# Exploring substitutions in a nanobody against a YozE SAM-like protein

The target is a YozE SAM-like domain-containing protein from Bacilli: MKPFYQYIQKHRNSSGTSQDSKSQLAELIYLDGDFPKTATDFTSISDYIELNSRYSQWVSQFDELWQAYLNND

The starting binder is a nanobody of 121 residues: QVQLVESGGGLVQAGGSLRLSCAASGYTDSIGKVGWFRQAPGKEREGVAAMYLETSTRLYADSVKGRFTISRDKGKNTVYLQMDSLKPEDTATYYCAAKYKDNYSVSYDHWGQGTQVTVSS

This is the structural model for those sequences.
């Protein structure tokens, strides 16, 4: 199972045109130098998201992206 | 239903201390995690500290590490947030929230009504 940080790279602004909320969150995560880049577990990542103010408005989008991660292996 | 009531907020000078309490009632045996959040006017609500109740694992936002301490009194179904070395930037409404043991989302299941903390310079 690849790390979540690696997984979300495919959701980054690949089209370069429209902004969907998953693409915006993926870009925010990519630019976060402190993000837990090797984690594959929900607890490590959710605890980080919960306690990092840059993600305060992205909670629902994170939950969606996490489900996509689990479903894509 | 789980109900959460915060108390202990108030006005304090910078460098001072406050202790917030979060009293839980209802189906409290199903709670797995308690968190403290805060929201200043015009800002998004942000996580401050959290505690996994079974393991007593404690978590803190970087902005409060070394100044804030989360703890619990299991006998009173109460979680505390000790806030030391308070700064004006800590001024906010503070909320406690509870997450059920079987909740695998970032979102918390129940929220208190909030208690105001104001730190004057």
């Amino acid at each position: 199972m690849k790390p979540f940080y690696q997984y979300i790279q495919k959701h980054r602004n690949s089209s370069g045109t429209s902004q969907d909320s998953k693409s915006q969150l993926a870009e925010l995560i990519y630019l976060d130098g402190d993000f837990p880049k090797t984690a594959t577990d929900f607890t490590s990542i959710s605890d980080y998201i919960e306690l990092n103010s840059r993600y305060s408005q992205w909670v629902s989008q994170f939950d969606e992206l996490w489900q996509a991660y689990l479903n894509n292996d | 239903q789980v109900q959460l009531v915060e108390s202990g907020g108030g006005l304090v000078q910078a460098g001072g201390s406050l202790r917030l309490s979060c009293a839980a009632s209802g189906y409290t045996d199903s709670i797995g995690k308690v968190g403290w959040f805060r929201q200043a006017p015009g800002k998004e609500r942000e996580g401050v500290a959290a505690m996994y109740l079974e393991t007593s694992t404690r978590l803190y936002a970087d902005s409060v590490k070394g100044r804030f301490t989360i703890s619990r009194d299991k006998g009173k179904n109460t979680v505390y947030l000790q806030m030391d070395s308070l700064k004006p930037e800590d001024t906010a409404t503070y909320y406690c929230a509870a997450k059920y043991k079987d909740n695998y989302s970032v979102s918390y299941d129940h929220w208190g009504q909030g208690t105001q903390v104001t730190v004057s310079s």

The site is mostly helical, mixing the target's acidic D47, E50 and D63 with hydrophobic residues such as I49, V59 and F62. The binder meets it with all three CDR loops and part of its framework. Residues are numbered sequentially along each chain, without an antibody numbering scheme.

All structures and binding outcomes here are computed predictions, not measurements. Each variant is built from, and compared with, the working design, meaning the best one so far.

## Y104H

Would Y104H be a step backward for this binder? No, the prediction is more like standing still. In CDR3, tyrosine only grazes the target's F42, and histidine does the same, so there seems little to lose or gain. Tyrosine stays.

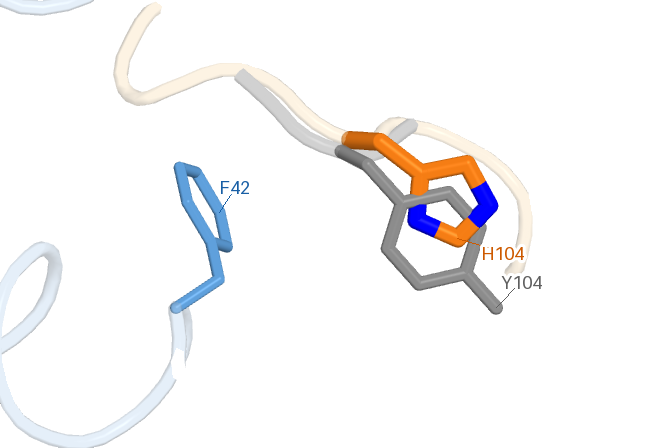
Y104H beside target F42, with the old side chain gray, the new one orange and target residues blue. The close-ups each come from a single predicted structure, whose polar contacts are dashed; the text goes by what most predictions agree on, which may be fewer bonds.

## Y52H

Might the Y52H variant be expected to bind more poorly? No; binding should be similar. This CDR2 tyrosine rests against the target's D47 and hydrogen-bonds to it. Histidine, another polar ring, does both jobs. The working design is unchanged.

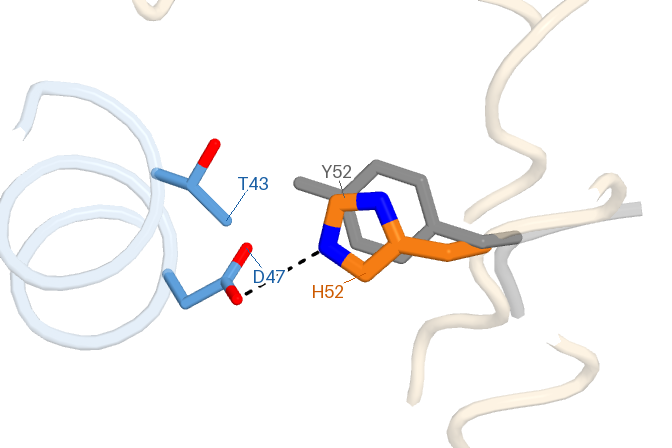
Y52H with target T43 and D47.

## S107Q

Would S107Q help or hurt the interaction? It is predicted to help. The short CDR3 serine hardly reaches the target's V59 and D63, whereas glutamine lies against V59 and hydrogen-bonds to D63. The binder's S105 also gains a hydrogen bond to D63, although its V106 loses contact with target E50. Extra reach plausibly explains the gain, and S107Q joins the working design.

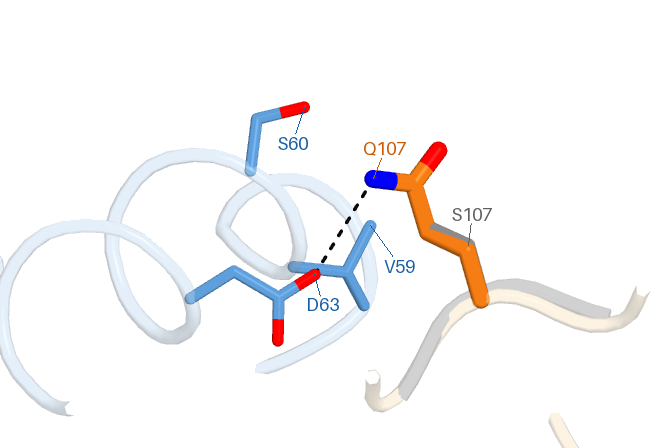
S107Q with target V59, S60 and D63.

## L59G

Would L59G set the binder back? No, predicted binding holds about steady. The CDR2 leucine leans on the target's D47 and L51, while glycine only brushes L51. Other contacts rearrange, perhaps in compensation: the binder's A50, for example, now meets target L51. Leucine is retained.

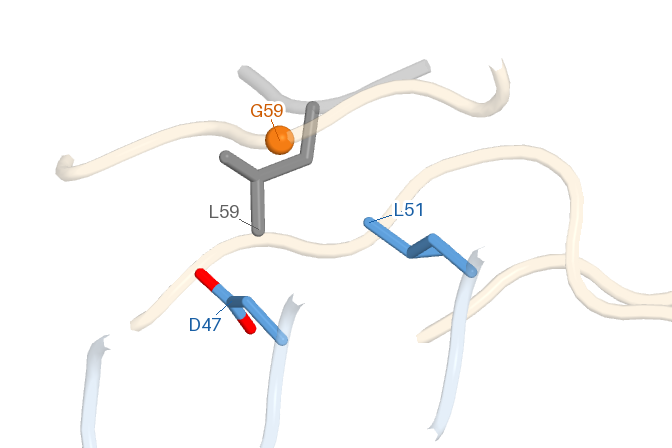
L59G with target D47 and L51.

## Y52G

Might Y52G weaken binding? Yes, far poorer binding is expected. In the working design, tyrosine contacts the target's T43 and D47 and hydrogen-bonds to D47; glycine makes no lasting contact. Since histidine is tolerated, the position appears to need a side chain that can cover D47 and bond to it. Tyrosine stays.

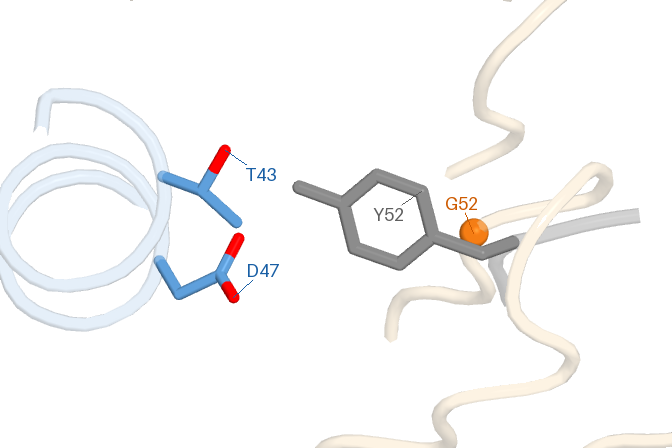
Y52G with target T43 and D47.

## Y108G

Would Y108G help or hurt? It hurts, according to the prediction. This CDR3 tyrosine lies against the target's E50 and hydrogen-bonds to it, and glycine gives up both interactions. A new backbone hydrogen bond between binder G47 and target E50 apparently cannot make up the loss, so the substitution is dropped.

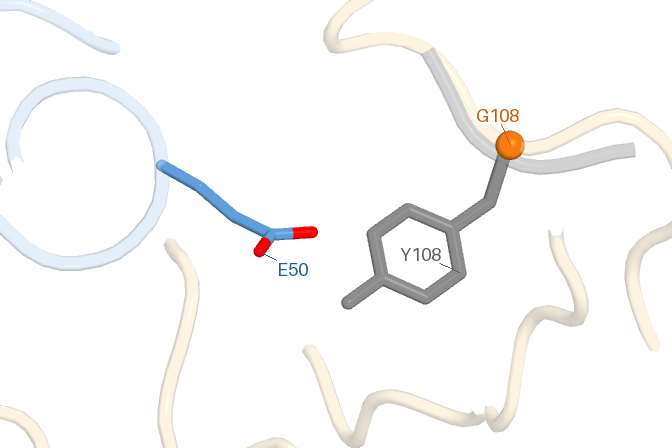
Y108G with target E50.

## V106H

Would V106H be a step backward? Yes, predicted binding worsens. The CDR3 valine nestles among the target's S46, I49, V59 and F62, with its backbone hydrogen-bonded to D63. Histidine keeps these contacts and adds a hydrogen bond to S46, but the binder's S105 and Q107 lose theirs to D63. A polar ring may fit this largely hydrophobic pocket awkwardly enough to disturb its neighbors. Valine stays.

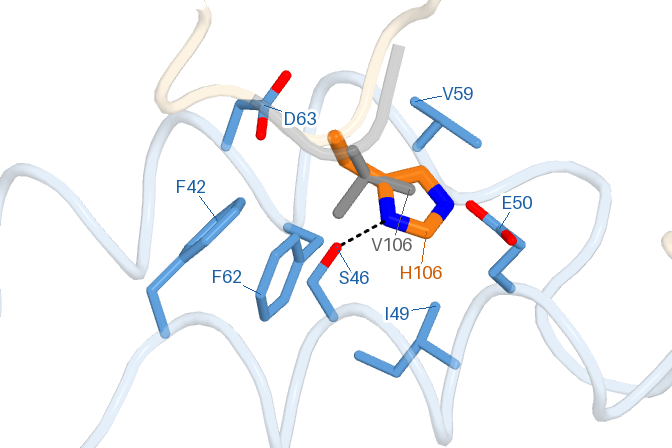
V106H with target F42, S46, I49, E50, V59, F62 and D63.

## V106R

Might the V106R variant bind more poorly? Yes, much poorer binding is expected. Arginine forms a salt bridge with the target's D63 but abandons valine's contacts with S46 and I49, and the binder's S105 and Q107 again lose their bonds to D63. Pairing charges seems a poor trade for filling the pocket, and the variant is set aside.

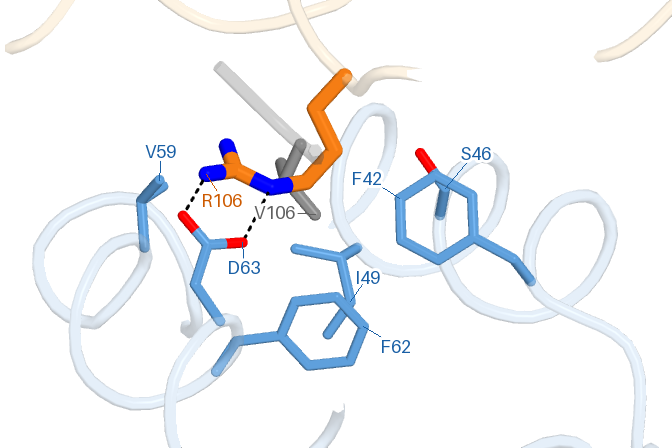
V106R with target F42, S46, I49, V59, F62 and D63.

## S105M

Would S105M help or hurt the interaction? It should help. In CDR3, serine's hydrogen bond to the target's D63 gives way to methionine lying against that residue. The binder's V106 regains contact with target E50, and its Q107 now bonds to D63 through the backbone instead of the side chain. The gain may come from a better-seated loop, and S105M is carried forward alongside S107Q.

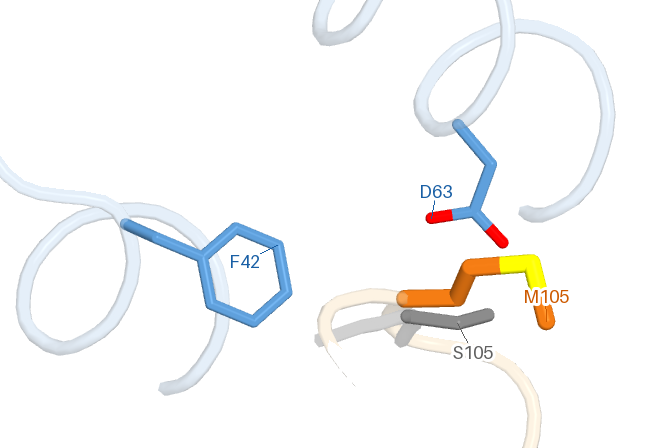
S105M with target F42 and D63.

## L59R

Would L59R cost this binder ground? No, it is predicted to stay about level. Arginine preserves leucine's contacts with the target's D47 and L51 and adds a salt bridge to D47. The cost of pulling the charges out of water may cancel their attraction. The working design keeps leucine.

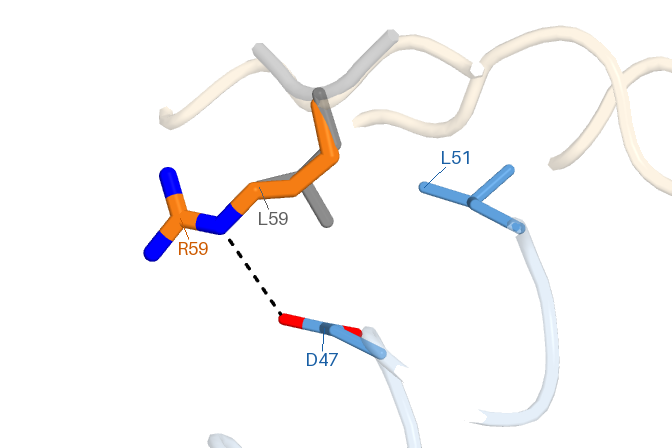
L59R with target D47 and L51.

## K99Y

Might K99Y be expected to weaken binding? Yes, and by a large margin. The CDR3 lysine has only slight contact with the target's E50, and tyrosine only skims F42, so direct contacts do not explain the drop. Lysine does form a salt bridge with E50 in some earlier variants, hinting that its charge matters. The binder's Y104 also loses its current contact with target F42. Lysine stays.

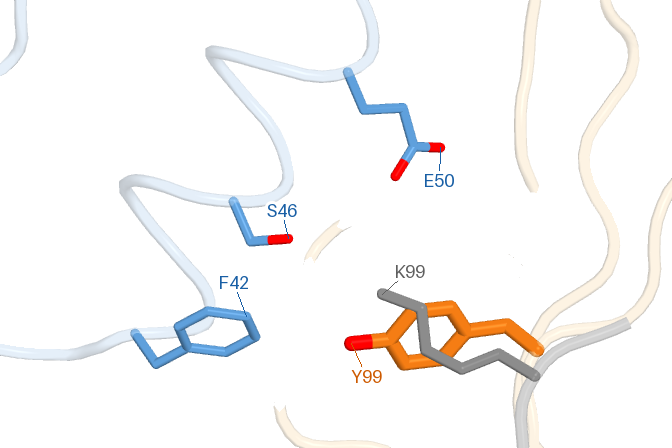
K99Y with target F42, S46 and E50.

## Q107G

Would Q107G help or hurt? It is expected to hurt. Glutamine's backbone hydrogen bond to the target's D63 disappears, leaving only faint contact with V59 and D63. Glycine has the backbone atoms to make that bond, so its flexibility may be letting the loop drift. Glutamine is kept.

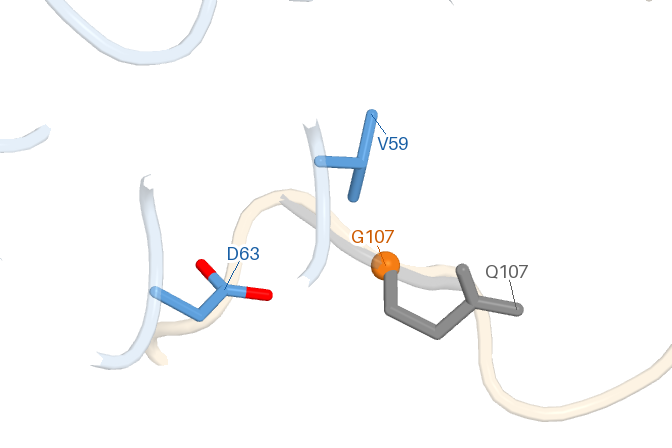
Q107G with target V59 and D63.

## L59V

Would L59V be a step backward? No, modelled binding hardly moves. Valine touches the target's D47 and L51 just as leucine does. With glycine and arginine also tolerated, this binder position appears undemanding. Leucine remains.

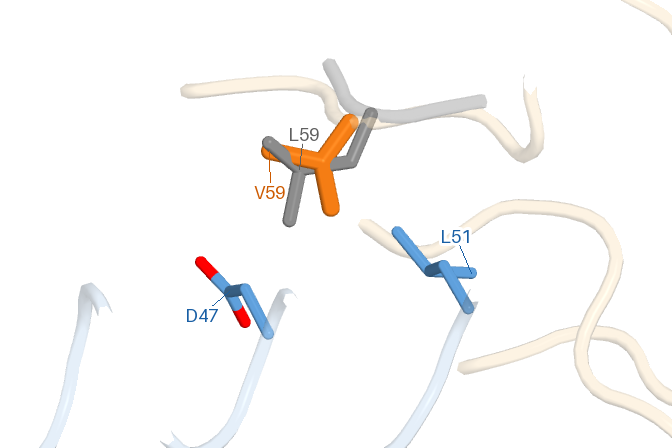
L59V with target D47 and L51.

## V106L

Might the V106L variant bind more poorly? No; it is predicted to bind better. Leucine keeps valine's contacts with the target's S46, I49, E50, V59 and F62, along with the backbone bond to D63. Because the partners are unchanged, a reasonable inference is that one more carbon fills the same pocket more snugly. V106L enters the working design.

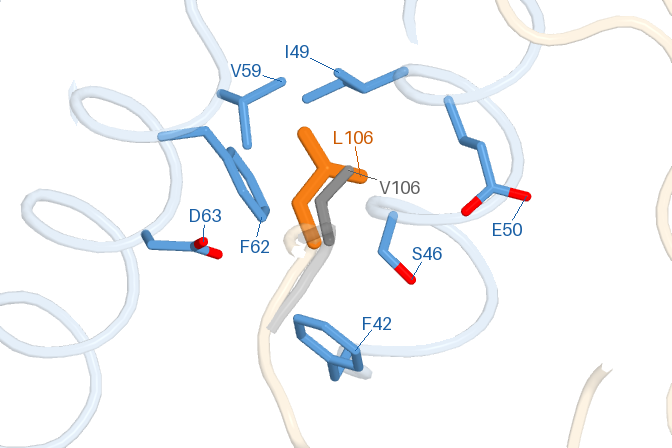
V106L with target F42, S46, I49, E50, V59, F62 and D63.

## Y108E

Would Y108E help or hurt the interaction? It is predicted to hurt badly. Tyrosine's packing and hydrogen bond with the target's E50 are replaced by a negative charge close to that acidic residue. Repulsion probably adds to the loss already seen with glycine. Tyrosine is retained.

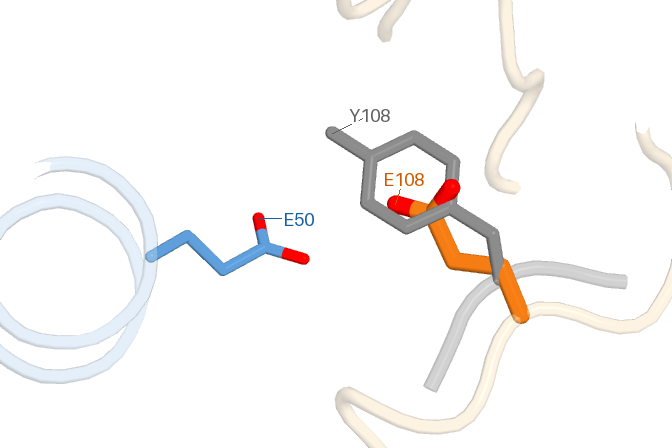
Y108E with target E50.

## L106P

Would L106P set the binder back? Yes, computed binding worsens. Proline touches the target's F42, V59, F62 and D63 but loses S46, I49 and E50. The backbone bond to D63 also goes, consistent with proline lacking an amide hydrogen, and the binder's M105 and Q107 lose their hold on D63 too. Leucine stays.

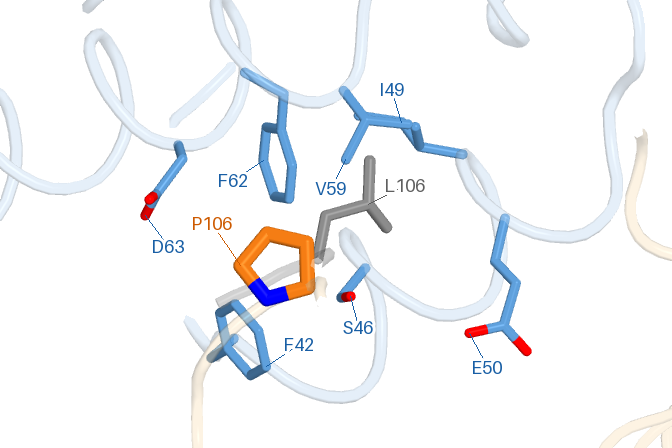
L106P with target F42, S46, I49, E50, V59, F62 and D63.

## Y104K

Might Y104K be expected to weaken binding? No; binding should be similar. In the working design, tyrosine rests against the target's F42, while lysine only brushes F42 and W66. That aromatic contact seems to contribute little, and the substitution is not adopted.

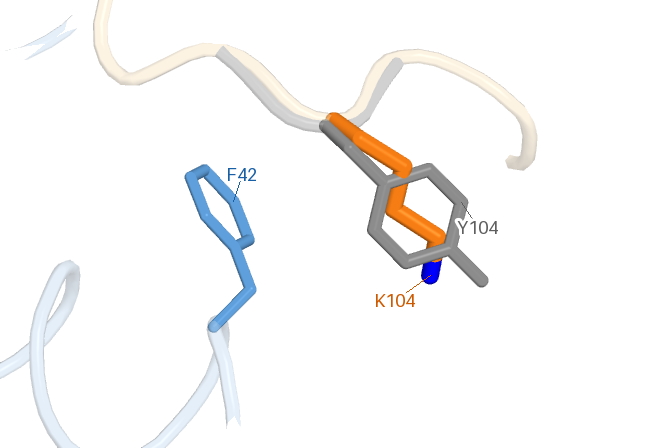
Y104K with target F42.

## L106F

Would L106F help or hurt? The prediction is that it hurts. Phenylalanine reaches further, to the target's F42, I45 and W66, but gives up leucine's contacts with E50 and V59. The binder's Q107 also loses its backbone bond to target D63. The bulky ring may shift the loop, so touching more of the target need not mean fitting it better. Leucine is kept.

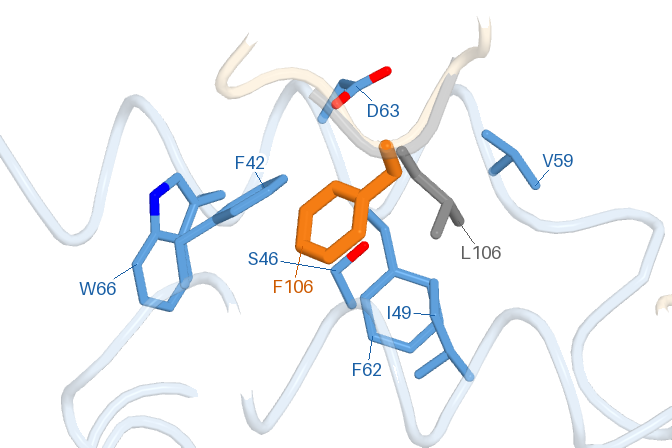
L106F with target F42, S46, I49, V59, F62, D63 and W66.

## S105M+V106L+S107Q

The best design overall carries S105M+V106L+S107Q, all in CDR3. It is predicted to bind far better than the starting nanobody, and its interface is modelled with confidence.

Its sequence is: QVQLVESGGGLVQAGGSLRLSCAASGYTDSIGKVGWFRQAPGKEREGVAAMYLETSTRLYADSVKGRFTISRDKGKNTVYLQMDSLKPEDTATYYCAAKYKDNYMLQYDHWGQGTQVTVSS

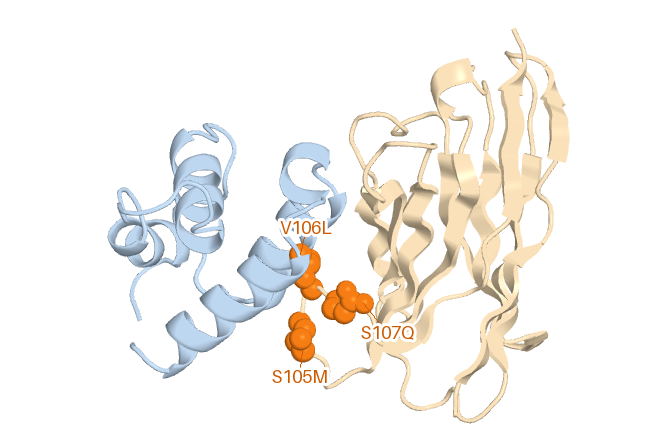
The whole final complex, with the target pale blue, the binder pale orange and the side chains of S105M+V106L+S107Q as orange spheres.

## What this target wants from a binder

The predictions favor a medium-sized aliphatic side chain at binder position 106, in the pocket lined by the target's S46, I49, E50, V59 and F62. Leucine does best of those tried. On either side, the binder's M105 and Q107 are favored over serine, apparently helping to seat the loop against target D63.

Around the target's acidic D47 and E50, the predictions favor a hydrogen-bonding ring at binder position 52 (tyrosine or histidine), tyrosine at 108 and lysine at 99. The binder's K33 forms salt bridges with both acids, though no variant tests its importance. Binder positions 59 and 104 tolerate every replacement tried.

The changes to avoid in the binder, on these predictions, are glycine at 52, 107 or 108, a negative charge at 108, tyrosine at 99, and histidine, arginine, proline or phenylalanine at 106. An added salt bridge or hydrogen bond does not by itself improve predicted binding, so each one should be weighed against the contacts it displaces.